Scientist: The target is a bacterial Trm112 family protein: MVSQELLDLLACPSCKGDLEYDATKDTLTCYNRHCPKCGMPVDESGTCQDSECGAQSNSFVGLCYRVEDDIPIMLIYEAEKIPLTS

The starting antibody Fv is: VH: EVQLVESGGGLVKPGGSLRLSCAASGYTFTDYYIHWVRQAPGKGLEWIGYIYPPDGRAHYNEKFKTRFTISVDKAKNSAYLQMNSLRAEDTAVYYCTRATVRRPHFDYWGQGTLVTVSS VL: DIQMTQSPSSLSASVGDRVTITCRASEDVLEVLAWYQQKPGKVPKLLIYDADTLHTGVPSRFSGTGSGTDYTLTISSLQPEDVATYFCQQNFRMPFTFGQGTKLEIK

The two are predicted to dock like this:
């Protein structure tokens, strides 16, 4: 189980936003808007801010990170993409 | 000149085990995920799982999680697929393939190694 | 799991024809979809990723389009070397899944 002290230090590795811990699933989720193709943040027009991606999207994802052996796996490309409802 | 070479396939009886190897060359091994994908004769493609070489952590299609294990040896630029409790439906060509840390599409594939599970 | 359904399962066409292959996902894959070509006796080769982006070295007669659940691979003018089985793959959610394939033959 991830401690509150660790939770207070963690941020989304992509957008640096807040994470929501689910102790039942042992996951950490950021619900900010991310590019569905590469998981990096998007600008106001929906264009991925990563220079090697640059994808234009109309739909976005949150990022859900798994915890294994009480260690958060804070890797953008291993995160589950959560479709964001609008 | 990117190359992925699978080996270790062969004939094995039901209930048996087999360890496949994937030797990588021509690129920085720790910059890419290694995935395993299989193709039964005359059938489509099925994703097995991946491993991230820098930390050695693997993730699996739930279908294979209890019988298959993926590992790496960074010193040898190699990945491995350990297959246990093999059954006839595991007969397939097994491919290793790579994906960048940015995208999970597979840009280079090995030549595959055939695993036949039969009495 | 996201199911990928391709159609047709096979087709024959003449050199120079426009060929269209479709792929339907059981749920929205947000254009995170790839197309692969597997020539007889060969390994799969990436053609298109992100639904519409041509992989390096792939001829411009190949193109992809689509959104939501419906995606299309098009060959604008079929060439003899395009004889292959074509697969779509969603890369949006694990387990990553492939269509059953479309076998393309020359008349």
């Amino acid at each position: 189980m991830v401690s509150q002290e660790l939770l207070d230090l963690l941020a989304c590795p992509s957008c640096k936003g807040d994470l929501e811990y689910d102790a039942t699933k042992d996951t950490l989720t950021c619900y900010n808007r991310h590019c569905p193709k590469c998981g990096m943040p998007v600008d106001e027009s929906g264009t991925c801010q990563d220079s090697e991606c640059g994808a234009q999207s109309n739909s976005f994802v949150g990022l859900c990170y798994r915890v294994e052996d009480d260690i958060p796996i804070m890797l953008i490309y291993e995160a589950e993409k959560i479709p964001l409802t609008s | 000149e990117v190359q992925l070479v699978e080996s270790g396939g062969g004939l094995v009886k039901p209930g048996g085990s087999l360890r496949l190897s994937c030797a990588a060359s021509g690129y920085t091994f720790t910059d890419y995920y290694i995935h395993w994908v299989r193709q039964a004769p005359g059938k489509g493609l099925e994703w097995i799982g991946y491993i991230y070489p820098p930390d050695g952590r693997a993730h699996y299609n739930e279908k294979f999680k209890t019988r298959f294990t993926i590992s790496v040896d960074k010193a040898k630029n190699s990945a491995y697929l350990q297959m246990n409790s093999l059954r006839a439906e595991d007969t397939a060509v097994y491919y290793c393939t790579r994906a960048t840390v940015r995208r999970p599409h597979f840009d280079y594939w090995g030549q595959g190694t055939l695993v036949t599970v039969s009495s | 799991d996201i199911q990928m359904t391709q159609s047709p399962s096979s087709l024959s066409a003449s050199v120079g024809d426009r060929v269209t292959i479709t792929c339907r996902a059981s749920e929205d894959v947000l254009e995170v979809l790839a197309w692969y070509q597997q020539k007889p006796g060969k390994v799969p080769k990436l053609l298109i990723y992100d639904a519409d982006t041509l992989h390096t070295g792939v001829p411009s007669r190949f193109s992809g389009t689509g959104s939501g659940t419906d995606y299309t691979l098009t060959i604008s003018s079929l060439q003899p070397e395009d004889v292959a089985t074509y697969f779509c793959q969603q890369n949006f959610r694990m387990p990553f899944t492939f269509g059953q394939g479309t076998k393309l033959e020359i008349k």

Where do they meet?

Colleague: Numbering runs sequentially along each chain; H: and L: mark the heavy and light chains, and unprefixed residues are the target's. The heavy loops reach helical Tyr77 and Glu78 and acidic Glu68, Asp50 and Glu52. The light loops cover Pro36, Lys37, Ser59, Val61, Lys81 and Pro83. All structures and binding outcomes here are computed estimates, and none has been measured.

Scientist: Imagine a first trial with H:R57K/H:R102Y/H:R103P. How does affinity compare?

Colleague: Predicted affinity is far lower. H:Arg57 pairs with Glu68, H:Arg102 with Asp50 and Glu52, and H:Arg103 rests against Lys37. The variant cannot be placed reliably, so its contacts are unknown and no single edit takes the blame.

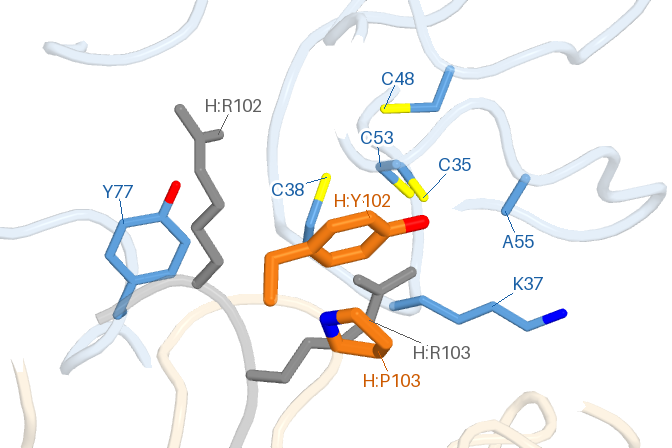
H:R102Y/H:R103P, laid onto the parent's pose near Lys37, Cys38 and Tyr77, with old side chains gray, new ones orange and target residues blue. Throughout, dashed lines are the polar contacts of just the one model drawn; only those that persist from model to model count as bonds in the text.

Scientist: Is L:R93N a stronger or weaker candidate?

Colleague: Stronger, by prediction, and it becomes the parent. In CDR-L3, the arginine only grazes Glu80, whereas asparagine packs against Glu80 and Lys81 and hydrogen-bonds to the Lys81 backbone. A short, neutral amide probably suits this strand's edge, although H:Tyr33 and H:Tyr50 lose their hydrogen bonds to Glu78.

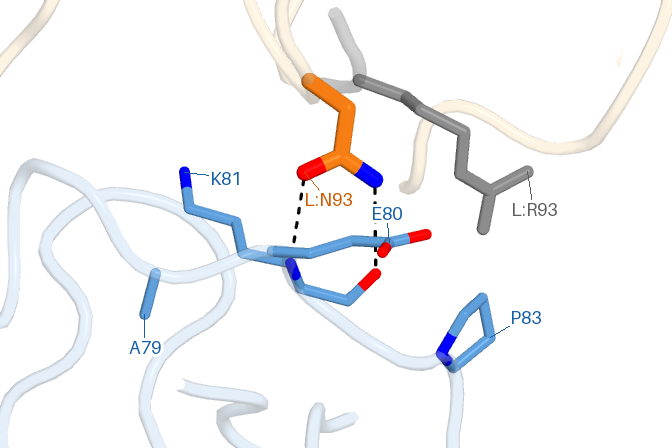
L:R93N beside Glu80, Lys81 and Pro83.

Scientist: What is your verdict on L:V29I?

Colleague: Neutral; predicted binding is flat, so the parent stays. Neither side chain at this CDR-L1 position keeps contact with the target.

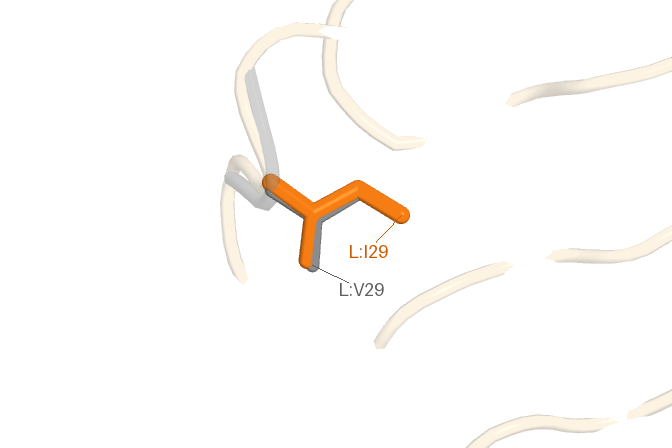
L:V29I, with no target residue close enough to draw.

Scientist: Is H:R102F worse than the parent?

Colleague: Yes, it is predicted to be worse. The CDR-H3 ring keeps contact with Cys38 and reaches Ile76 and Tyr77, but forfeits the salt bridges to Asp50 and Glu52, and H:Arg103 slips off Lys37. The added packing apparently cannot repay those losses.

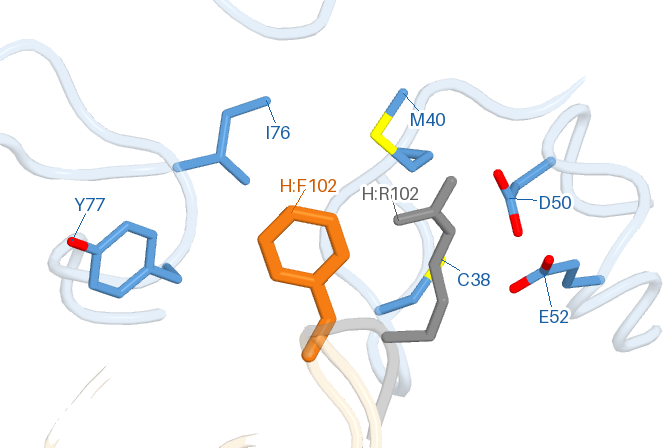
H:R102F among Cys38, Asp50, Glu52, Ile76 and Tyr77.

Scientist: Briefly, L:D50G and binding?

Colleague: It impairs modelled binding. The CDR-L2 aspartate lies against Lys37, while glycine offers a backbone hydrogen bond instead. H:Tyr50 regains Glu78, but removing an acidic side chain beside the lysine probably costs more.

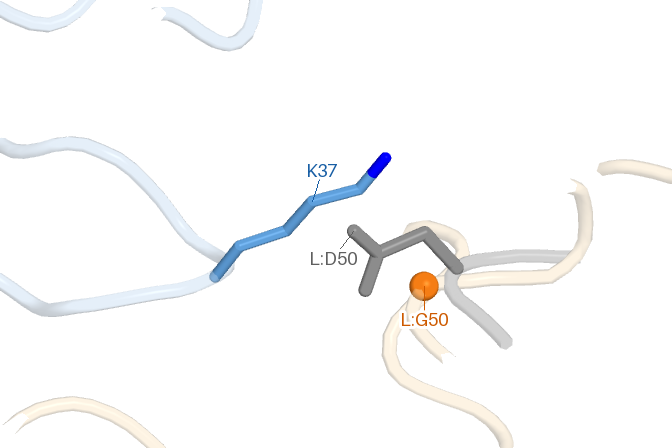
L:D50G next to Lys37.

Scientist: Does H:T100D/H:H105L/L:L30F make the binder stickier?

Colleague: Yes, stickier in the prediction, and this is the new parent. L:Phe30 keeps leucine's contacts with Pro36, Ser59 and Pro83 and adds Val61, plausibly filling that largely nonpolar patch better. H:Asp100 just brushes Tyr77, and position 105 stays off the target. H:Tyr33 regains Glu78 and H:Tyr50 bonds to Arg66, while H:Arg102 lets go of Cys38 and Asp50. The edits arrive together, so the credit cannot be assigned.

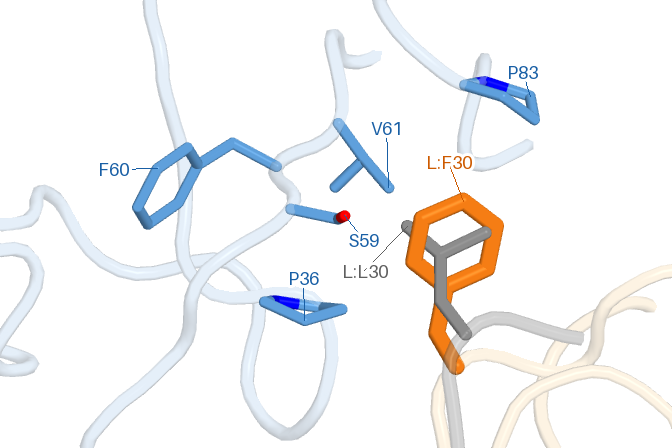
L:L30F against Pro36, Ser59, Val61 and Pro83.

Scientist: Suppose we make H:R57S/H:A58T/H:A99T. What happens to affinity?

Colleague: Computed affinity falls far below the parent's. In the parent, H:Arg57 of CDR-H2 packs against Ile73 and forms a salt bridge with Glu78, despite the nearby positive Arg66. Serine hardly reaches Glu78, H:Thr58 only skims Arg66 and Glu78, and H:Thr99 loses alanine's contact with Tyr77. The H:Tyr33 bond to Glu78 goes too. Any of the edits could contribute.

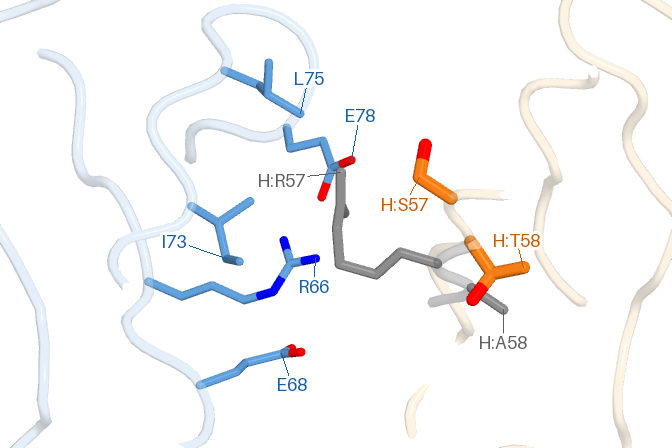
H:R57S/H:A58T near Arg66, Ile73 and Glu78.

Scientist: Would H:R57Y/L:F30Y/L:N93L be stronger or weaker?

Colleague: Much weaker, the prediction suggests. H:Tyr57 keeps Ile73 but has no charge for Glu78. L:Tyr30 loses Val61, and L:Leu93 still touches Lys81 without the hydrogen bond to its backbone. Each swap preserves some packing while sacrificing a specific interaction, though their costs cannot be separated.

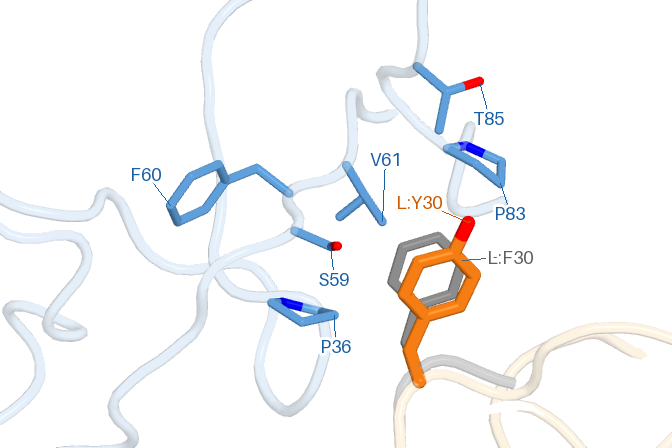
L:F30Y beside Pro36, Ser59, Val61 and Pro83.

Scientist: How do you judge H:P104T?

Colleague: Unfavourable; predicted binding goes down. The CDR-H3 proline packs against Tyr77, and threonine does not. H:Ala99 and L:Met94 also lose that ring, even as H:Arg102 recovers Asp50. Proline's rigidity may shape the pocket around Tyr77.

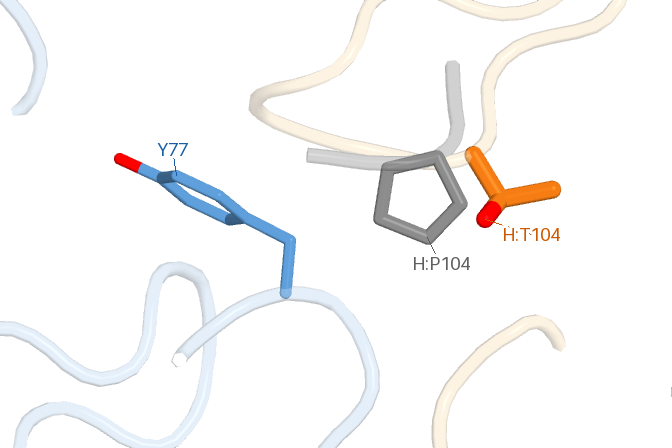
H:P104T near Tyr77.

Scientist: Does H:P104W/L:F30L/L:N91W bind worse than the parent?

Colleague: Yes, far worse as modelled. H:Trp104 packs against Tyr77 and bonds to its backbone, but H:Tyr33, H:His35 and H:Ala99 lose their hold on that residue, suggesting that bulk rearranges the pocket. L:Leu30 gives up Val61 and Pro83, and L:Trp91, like the asparagine it replaces, makes only glancing contact. No one edit is isolated.

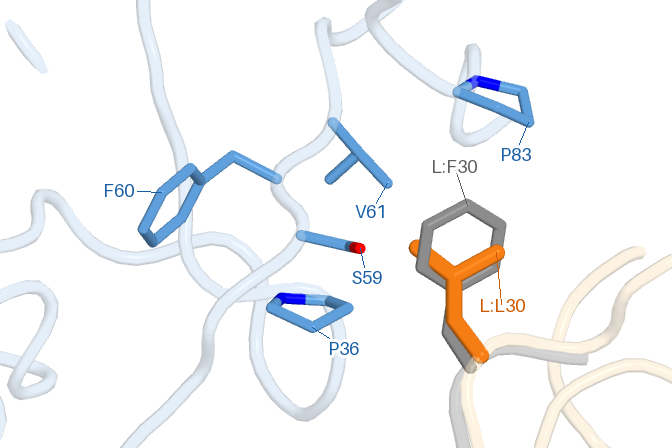
L:F30L facing Pro36, Ser59, Val61 and Pro83.

Scientist: In short, what does H:D55T do to binding?

Colleague: Essentially nothing in the prediction, so it is not kept. Neither residue at this CDR-H2 position engages the target steadily. Elsewhere, H:Arg57 gains a salt bridge to Glu68 and H:Arg103 loses its bond to the Lys37 backbone.

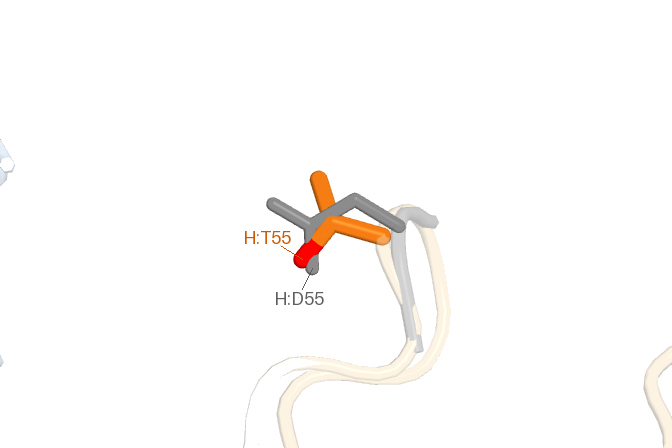
H:D55T, with no target residue near enough to show.

Scientist: Is the binder stickier with H:H59F/H:D100F/L:E31L?

Colleague: No, it is expected to be less sticky. H:Phe59 lies against Arg66 as histidine does, and H:Phe100 finds no lasting partner. L:Leu31 drops glutamate's salt bridge with Lys37, though L:Asp50 takes it up. H:Tyr33 loses Glu78, and H:Tyr50 its bond to Arg66. Together, these hydrophobic swaps seem to shed polar contacts for little return.

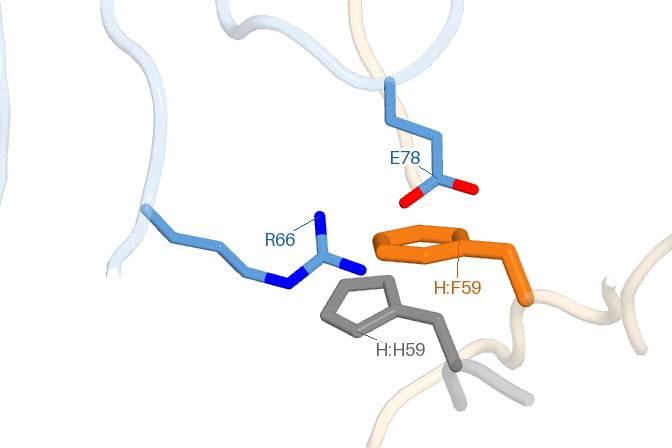
H:H59F near Arg66 and Glu78.

Scientist: Picture the parent with only H:R57S. Where does its affinity stand?

Colleague: Far lower, by prediction. Serine holds neither Ile73 nor Glu78, and again H:Tyr33 loses Glu78 and H:Tyr50 its bond to Arg66. This edit alone could explain the earlier drop with H:R57S/H:A58T/H:A99T. Since the lysine and tyrosine variants also fare badly, albeit alongside other edits, arginine's reach and charged head probably both matter.

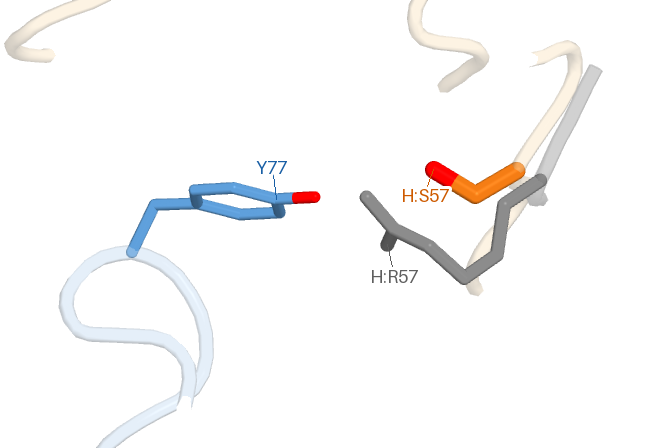
H:R57S, with the parent laid onto the variant's pose and Tyr77 drawn.

Scientist: Is H:V101F/H:R102K/L:F30R a stronger candidate or a weaker one?

Colleague: It is predicted to be much weaker. H:Phe101 merely grazes Tyr77, as valine does. H:Lys102 forms salt bridges with Asp50 and Glu52, where the parent's arginine only brushes Glu52 and Tyr77, so those bridges do not guarantee a gain. L:Arg30 loses Val61 and brings charge to a largely nonpolar patch. H:Ala99 leaves Tyr77 and H:Arg103 loses its bond to Lys37, but which edit matters most is unresolved.

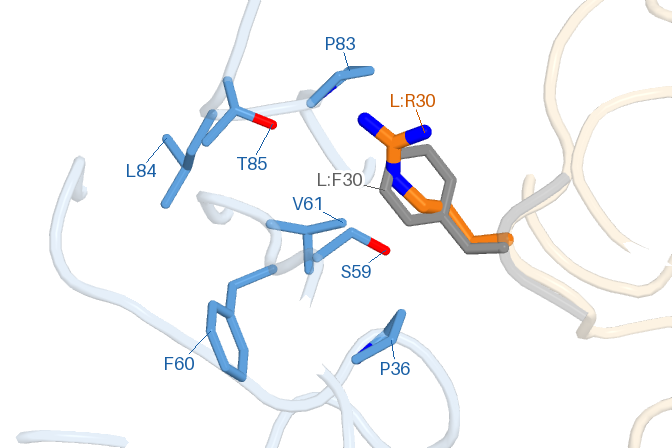
L:F30R beside Pro36, Ser59, Val61 and Pro83.

Scientist: And the verdict on H:R103Y?

Colleague: Unfavourable; computed binding drops. Tyrosine still packs against Lys37 but lacks arginine's hydrogen bond to its backbone. The lysine's salt bridge shifts from L:Glu31 to L:Asp50, and H:Ala99 loses Tyr77. As H:D55T loses the same backbone bond harmlessly, the wider rearrangement may be the cost.

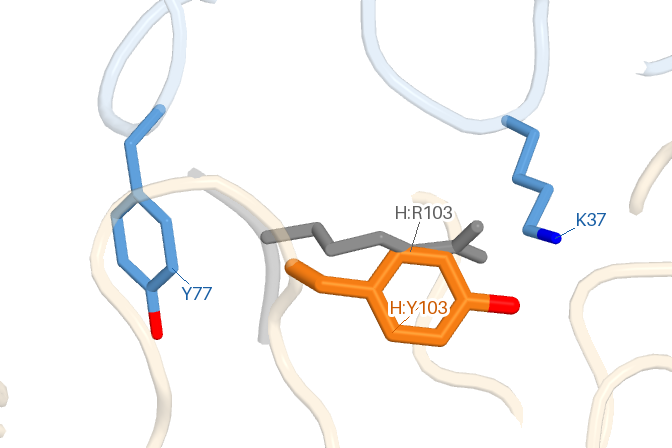
H:R103Y near Lys37 and Tyr77.

Scientist: Which design comes out best overall?

Colleague: The one carrying H:T100D/H:H105L/L:L30F/L:R93N, with a confidently modelled interface and far better predicted binding than the start: VH: EVQLVESGGGLVKPGGSLRLSCAASGYTFTDYYIHWVRQAPGKGLEWIGYIYPPDGRAHYNEKFKTRFTISVDKAKNSAYLQMNSLRAEDTAVYYCTRADVRRPLFDYWGQGTLVTVSS VL: DIQMTQSPSSLSASVGDRVTITCRASEDVFEVLAWYQQKPGKVPKLLIYDADTLHTGVPSRFSGTGSGTDYTLTISSLQPEDVATYFCQQNFNMPFTFGQGTKLEIK

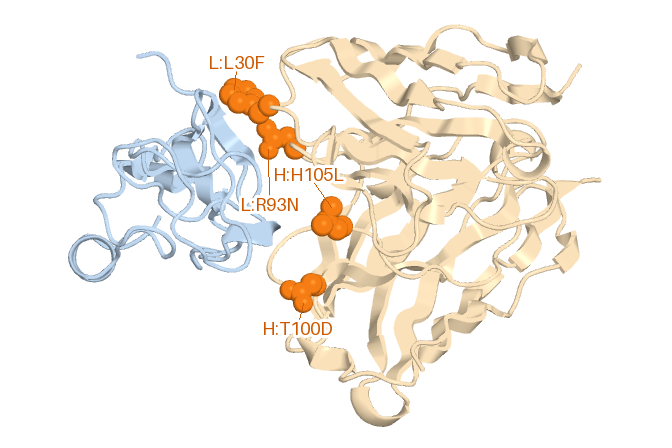
The final complex, with the target pale blue, the binder pale orange and side chains that differ from the start as orange spheres.

Scientist: So what does this target want from a binder?

Colleague: The predictions favor a snug pocket for Tyr77, built from compact H:Pro104 and H:Ala99 with H:Tyr33, H:His35 and L:Met94. Glu78 wants the long, positive H:Arg57, which also covers Ile73, and hydrogen bonds from H:Tyr33 and H:Tyr50. Lys37 suits acidic L:Glu31 and L:Asp50, with H:Arg103 reaching its backbone. Along the Lys81 strand, the favored residues are a short amide, L:Asn93, and aromatic L:Phe92. The Pro36, Val61 and Pro83 patch appears to prefer L:Phe30, though that edit is never tested alone.

The predictions argue against shortening H:Arg57, replacing H:Pro104, stripping L:Asp50 of its side chain, or trading H:Arg102 or H:Arg103 for aromatic rings. Conservative or small changes away from the target, at L:Val29 and H:Asp55, offer little either way.